Nanobody variants against an Acinetobacter HEPN domain-containing protein

The target is a HEPN domain-containing protein from Acinetobacter: MAAKEFGLIADFLERNKDNTINDEFVLRVCAGRHYYELFHIVKDWLSNHYLSQYNAAGGATHAALQNCCHILQDTENEDLFEKLELKLRALHDLRVNADYHLDRDFSNGKLVTMKVEKERLYLLLDSLFAKLIQQKQA

The starting nanobody, numbered sequentially along its chain, is: QVKLEESGGGLVQAGGSLRLSCAASGSVDGIRLMGWFRQAPGKEREFVADIYIMIDRLTYADSVKGRFTIYRDNYKNTVYLQMNSLKPEDTAVYYCNAVYGFGPKEYWGQGTQVTVSS

The predicted pose of the binder on its target:
């Protein structure tokens, strides 16, 4: 999947840090690339499976994807969409910190949080998709 | 690209058992769901069972619960369907299905015939 390329380049940069580049800014770039991997995966997932709610929420902006999850919690009567919304908001906030809050520290722990929560978000997508497939098969 | 190859079909008497196998090859790391559908002559293809690989979730059609068991091998690229207590109404072509990523991309095998005689 093309979106996975964002995470792959982040992993490459992390493994190949150069002493001439500020380590914190490598961490910030990596966090941003991991966020954009998950952003595009969630965008494609919502648009592929819930196009009506995706369009009603405003399409492919960060806020629109979060709003789409909020709408889907209600229209699908499924609380896992609330968990997805909360993870999207938290990870978007972390990306904003990496990109814009240069007066704050950005630790290795924050990059680890982005990577771990990205994978937990994908497990939420797996759980939601499994339910969707089961509904189509019932 | 993913290729699915079914095997293990055949003729069996009612009450008997068969085991179907589906081997996936190619870009198998992207497969998140594998399962079985069946189609009897003159009927629509119907869901039988699947396994959601990433969360180890098994799902069965009501008509096969308690009789059929789906499972994967240790290499996670081959899925089996153990069919016990077979009935004539289980007679169909059984198709392996795999879903890549989170869909909608999916793959189908060519099918294997299961015939259950009374």

None of these binders has been made or tested; all structures and binding effects are predictions.

1. The first variant is Y52S/M54I/P104G. In the binder's CDR2, Y52 hydrogen-bonds to target D126 and lies against D126, F129 and A130, while M54 also touches D126. P104, in CDR3, rests on target N48. Introducing these replacements is predicted to lower binding sharply. No reliable pose emerges, perhaps because removing a ring and loosening CDR3 together costs too much. The starting sequence remains the working design.

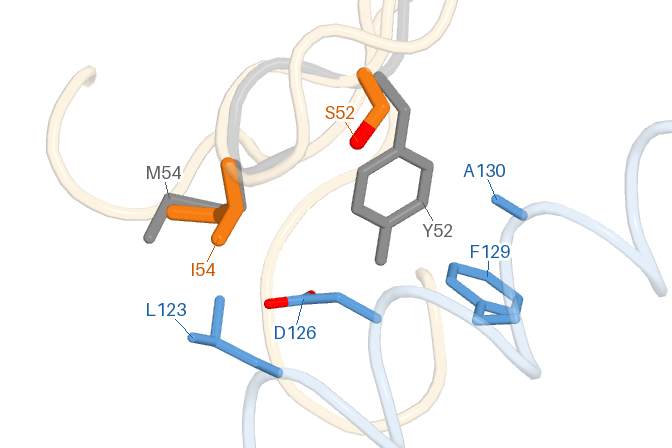
Y52S and M54I laid onto the earlier pose near target D126, F129 and A130, with old side chains gray, new ones orange and target residues blue. Throughout, dashed lines are the polar contacts of just the one model drawn; the text goes by what most predictions agree on, which may be fewer bonds.

2. Y52H/R57Y/G103N changes the same tyrosine, along with R57, which hydrogen-bonds to target Q134, and G103, which grazes target N48, H49 and F129. This variant is predicted to bind far worse. The model cannot place it with confidence, and the loss cannot be assigned to any one replacement.

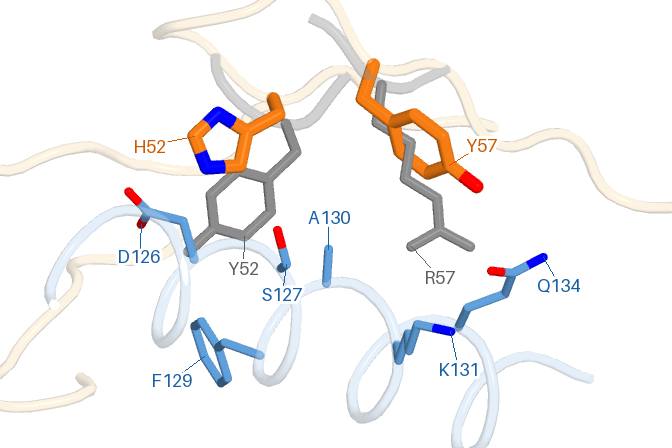
Y52H and R57Y laid onto the earlier pose near target D126, A130 and Q134.

3. Y52G/I55Y alters two CDR2 residues that both lean on target D126. The pair greatly weakens predicted binding and leaves no dependable pose. Moving the aromatic bulk from position 52 to 55 may reshape the loop unfavorably.

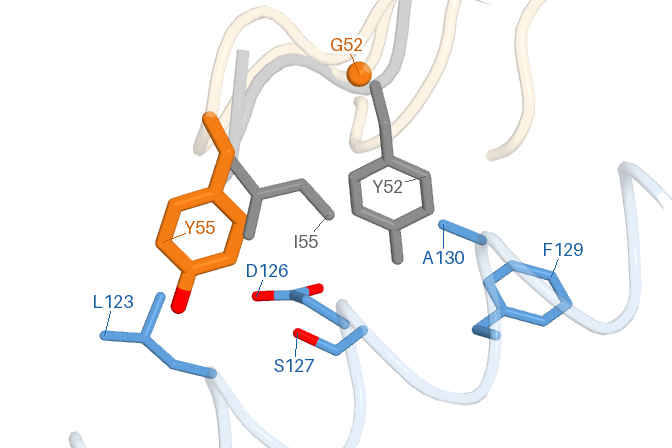
I55Y and Y52G laid onto the earlier pose near target L123, D126 and F129.

4. Y52S/M54L/P104G repeats the first variant, with leucine now replacing the methionine beside target D126. Predicted binding falls steeply, again without a trustworthy pose. Leucine does no more than isoleucine to rescue the combination, which casts suspicion on the shared replacements without clearing position 54.

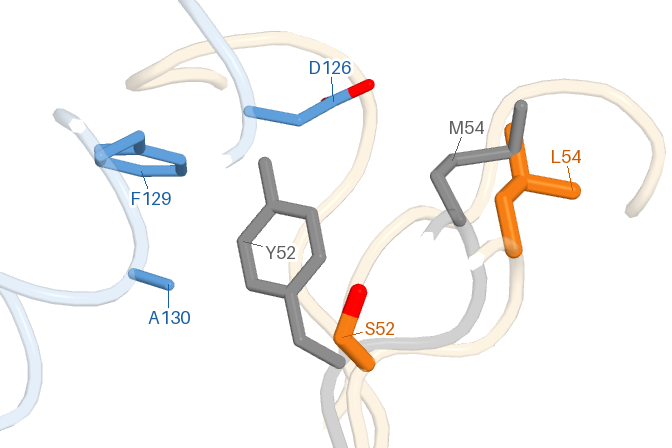
Y52S and M54L laid onto the earlier pose near target D126, F129 and A130.

5. V99A/G103Q/P104E is confined to CDR3, where V99 sits against target F129, G103 skims the surface and P104 meets target N48. Introducing it is expected to reduce binding severely. The placement is uncertain, but glycine and proline have distinctive backbone preferences, so replacing both could disturb the loop carrying binder F102.

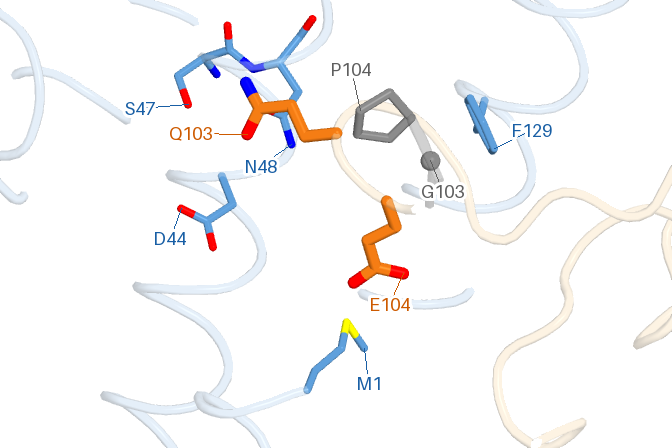
P104E and G103Q laid onto the earlier pose near target D44, N48 and F129.

6. Y52G/R57Q/F102V removes the tyrosine on target D126, the arginine bonded to target Q134, and F102. That phenylalanine nestles among target I41, W45, L125, D126 and F129, with a backbone hydrogen bond to target H49. The variant is computed to bind much worse, and has no convincing pose. Valine would plausibly underfill this largely hydrophobic pocket, though the other replacements may contribute.

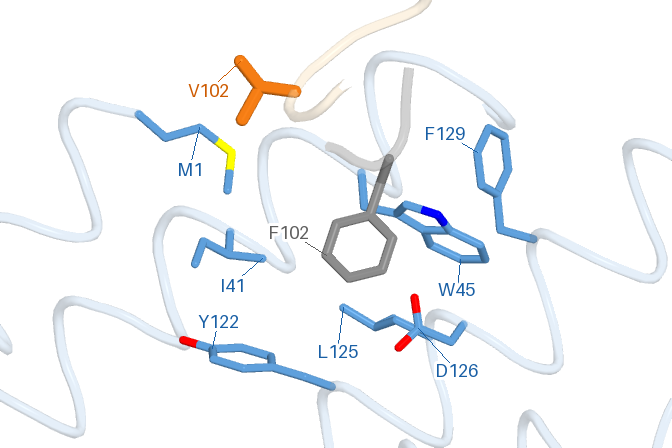
F102V laid onto the earlier pose among target I41, W45, L125 and F129.

7. D50N/R57Q/T59Y changes three CDR2 residues: D50 hydrogen-bonds to target Q137, R57 hydrogen-bonds to target Q134, and T59 lies against Q134. The combination strengthens predicted binding and becomes the working design. Y59 now rests on Q134, while N50 only brushes target I133 and Q137, and Q57 only brushes target A130 and Q134. Binder Y52 also loses D126, and binder L33 loses I133. A broader ring at 59 may help, but these contacts hardly explain the gain.

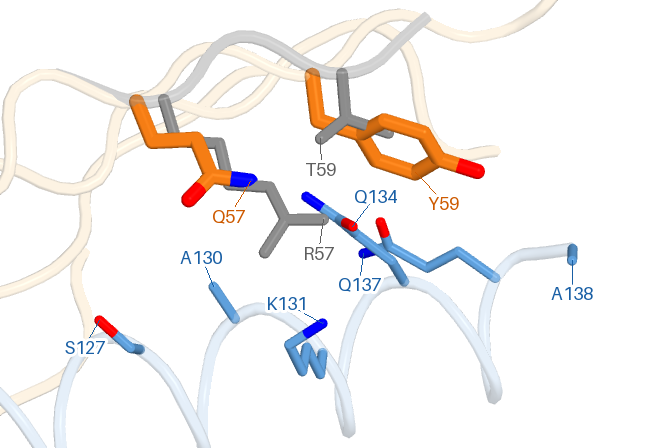
T59Y and R57Q beside target A130, Q134 and Q137.

8. Next comes Y52H/V99P. Binder Y52 now lies on target A130 and I133, and V99 on target F129. Predicted binding goes up, and both replacements are carried forward. The pose shifts: H52 touches and hydrogen-bonds to target D126, P99 keeps F129, binder R32 presses closer to D126, and binder L33 settles on F129 and A130. In exchange, binder I55 leaves D126, Y59 leaves Q134 and F102 leaves F129. Histidine can donate a hydrogen bond to the carboxylate and proline may stiffen CDR3, so either could help. Y52H also appeared in variant 2, so its company evidently matters.

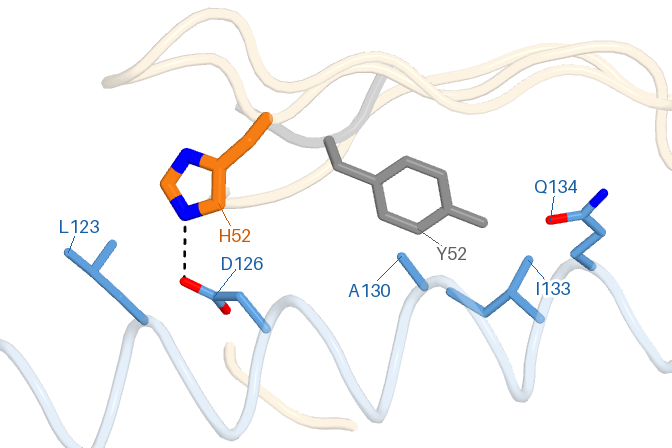
Y52H beside target D126, A130 and I133.

9. Y59D/G103L/P104N replaces the tyrosine now on target A130, the glycine skirting target N48 and F129, and the proline on N48. Introducing these should, by prediction, lower binding drastically. There is no secure pose. A carboxylate seems a poor partner for alanine's methyl group, and the CDR3 glycine and proline are again lost together.

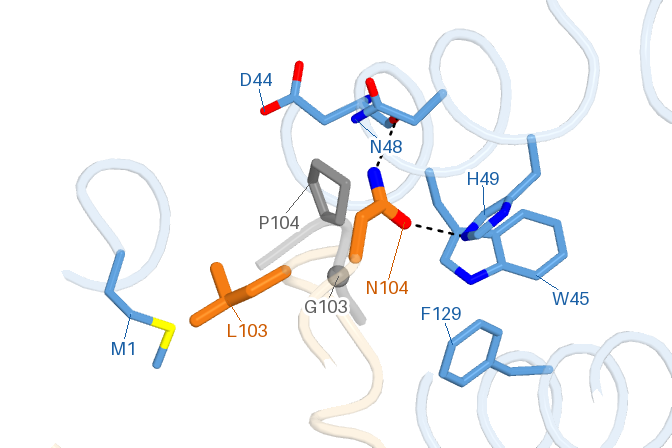
P104N and G103L near target W45, N48 and F129.

10. In R32F/P99V/K105D, the binder gives up CDR1 R32, which lies against target D126 in a salt bridge, P99 on target F129, and K105, which has no lasting contact. This variant is expected to bind far worse, and its position is unresolved. Valine served at 99 earlier, so the lost charge pair is a reasonable, though unproven, suspect.

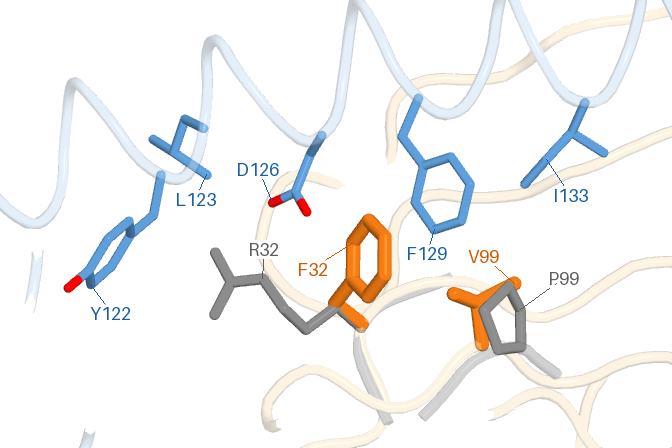
R32F and P99V laid onto the earlier pose near target D126, F129 and I133.

11. L33V/I55V/Y59L trims CDR1 L33, which covers target F129 and A130, I55, now on target L123, and Y59, on A130. The set markedly weakens predicted binding, leaving no credible pose. All three stay hydrophobic, but shrinking them together may leave gaps along the target helix.

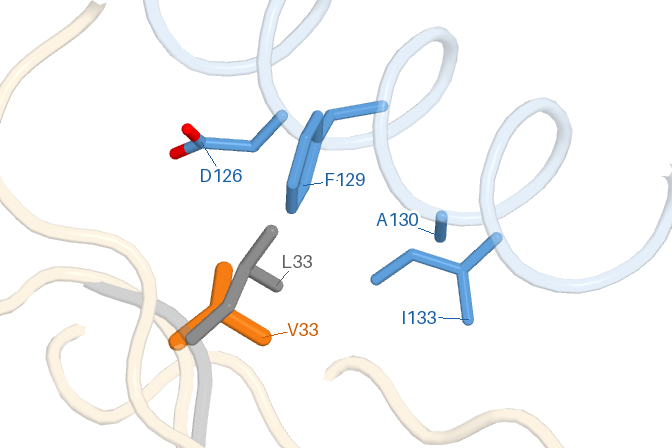
L33V near target F129, A130 and I133.

12. L33S/I55V/G103I again changes the leucine on target F129 and A130 and the isoleucine on target L123, plus the glycine near target N48. Computed binding drops a long way, and no pose is well supported. A branched side chain may strain the backbone at 103, although I55V is shared with the previous variant and could also be responsible.

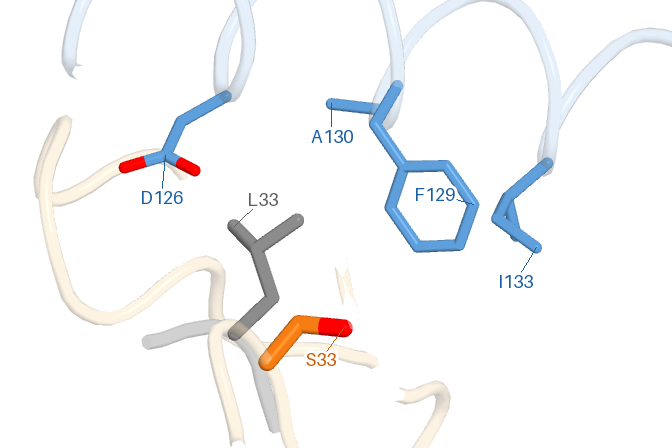
L33S near target D126, F129 and A130.

13. R32N/L33I/I55H replaces the arginine paired with target D126, the leucine over target F129 and A130, and the isoleucine on target L123. Introducing them is predicted to cut binding heavily, with no clear placement. As in variant 10, the loss accompanies removal of the positive charge at 32, which is suggestive but not an isolated test.

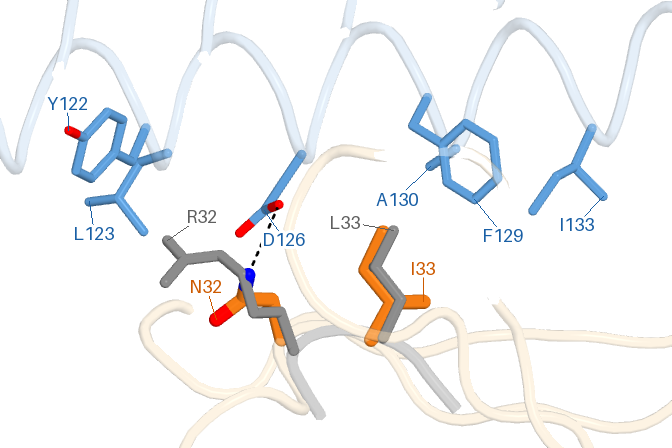
L33I and R32N near target D126, F129 and A130.

14. L33N/H52A/Y59F changes the leucine on target F129 and A130, the histidine bonded to target D126, and the tyrosine on A130. The variant is predicted to bind better, and it becomes the working design. N33 lies against target I133, A52 just reaches A130, and F59 stays on A130. Binder N50 gains I133, and binder M54 and I55 close onto D126, while R32 keeps its salt bridge but packs less closely. The small alanine may let its neighbors approach the helix. In this setting, neither a ring at 52 nor a hydrophobic side chain at 33 appears necessary.

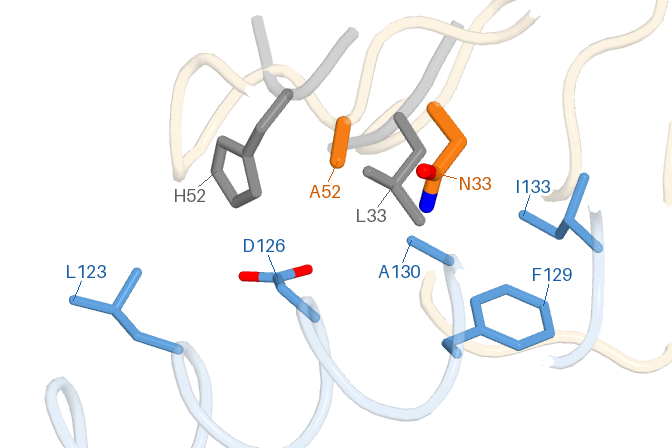
L33N and H52A beside target D126, A130 and I133.

15. N50D/E106H replaces N50, on target I133, and CDR3 E106, which forms a salt bridge with target K136. The pair greatly weakens predicted binding. D50 barely reaches I133, and H106 finds no stable partner. The binder's framework also lets go, with R45 losing target A138 and Y60 its backbone hydrogen bond to target Q134. Breaking the charge pair while putting a carboxylate beside isoleucine plausibly loosens this end of the interface.

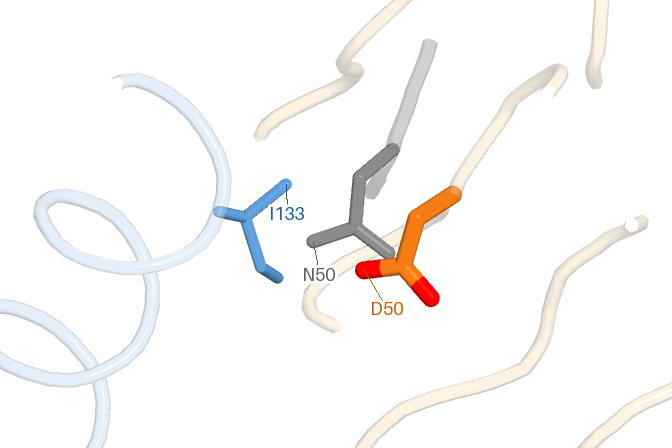
N50D beside target I133.

16. N33H/F59Y/E106D alters the asparagine on target I133, the phenylalanine on target A130 and the glutamate paired with target K136. Predicted binding stays about level, and the working design is retained. H33 hydrogen-bonds to target D126 and spreads over D126, F129, A130 and I133. Y59 touches A130 and Q134, D106 preserves the salt bridge, and binder N97 and W108 also engage K136. However, binder M54 leaves D126, and the R45 and Y60 backbone hydrogen bonds disappear, so gains and losses may cancel.

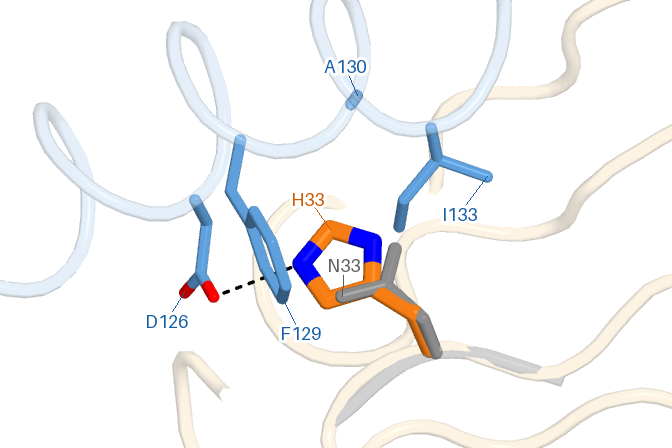
N33H beside target D126, F129, A130 and I133.

The best design is variant 14, carrying L33N/D50N/Y52A/R57Q/T59F/V99P relative to the start. It is predicted to bind far better than the starting nanobody, with a confidently modelled interface: QVKLEESGGGLVQAGGSLRLSCAASGSVDGIRNMGWFRQAPGKEREFVANIAIMIDQLFYADSVKGRFTIYRDNYKNTVYLQMNSLKPEDTAVYYCNAPYGFGPKEYWGQGTQVTVSS

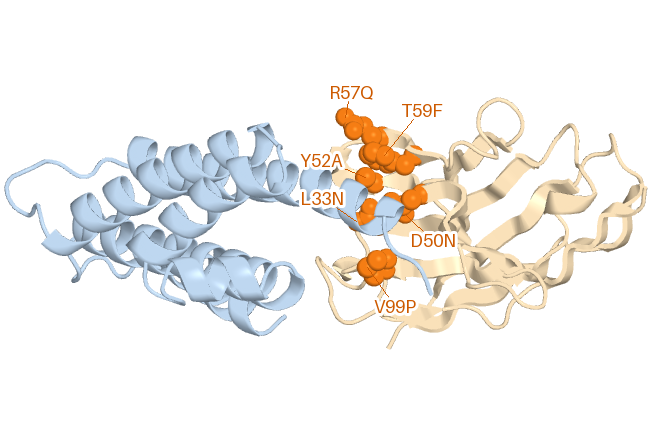
The final complex, with the target pale blue, the binder pale orange and side chains that differ from the start as orange spheres.

The predictions favor a binder that covers the target helix from Y122 to Q134, with a charge pair toward each end: binder R32 with target D126, and an acidic residue at binder 106 with target K136. They favor a large aromatic at binder 102, filling the pocket of target I41, W45, Y122, L125 and F129, with G103 and P104 retained beside it. Along the helix, binder M54 and I55 cover the region of target D126, an aromatic at 59 covers target A130, and P99 meets target F129 and I133. Binder N33 and N50 and framework F37 and F47 gather around I133, while framework R45 and Y60 add backbone hydrogen bonds to target A138 and Q134. Binder positions 33 and 52 accept quite different side chains, depending on their neighbors.

The predictions disfavor combinations that remove either charge pair, shrink F102, replace I55, G103 or P104, or introduce an acid at 50 or 59. Every variant changes several residues at once, so these preferences are inferred from combinations.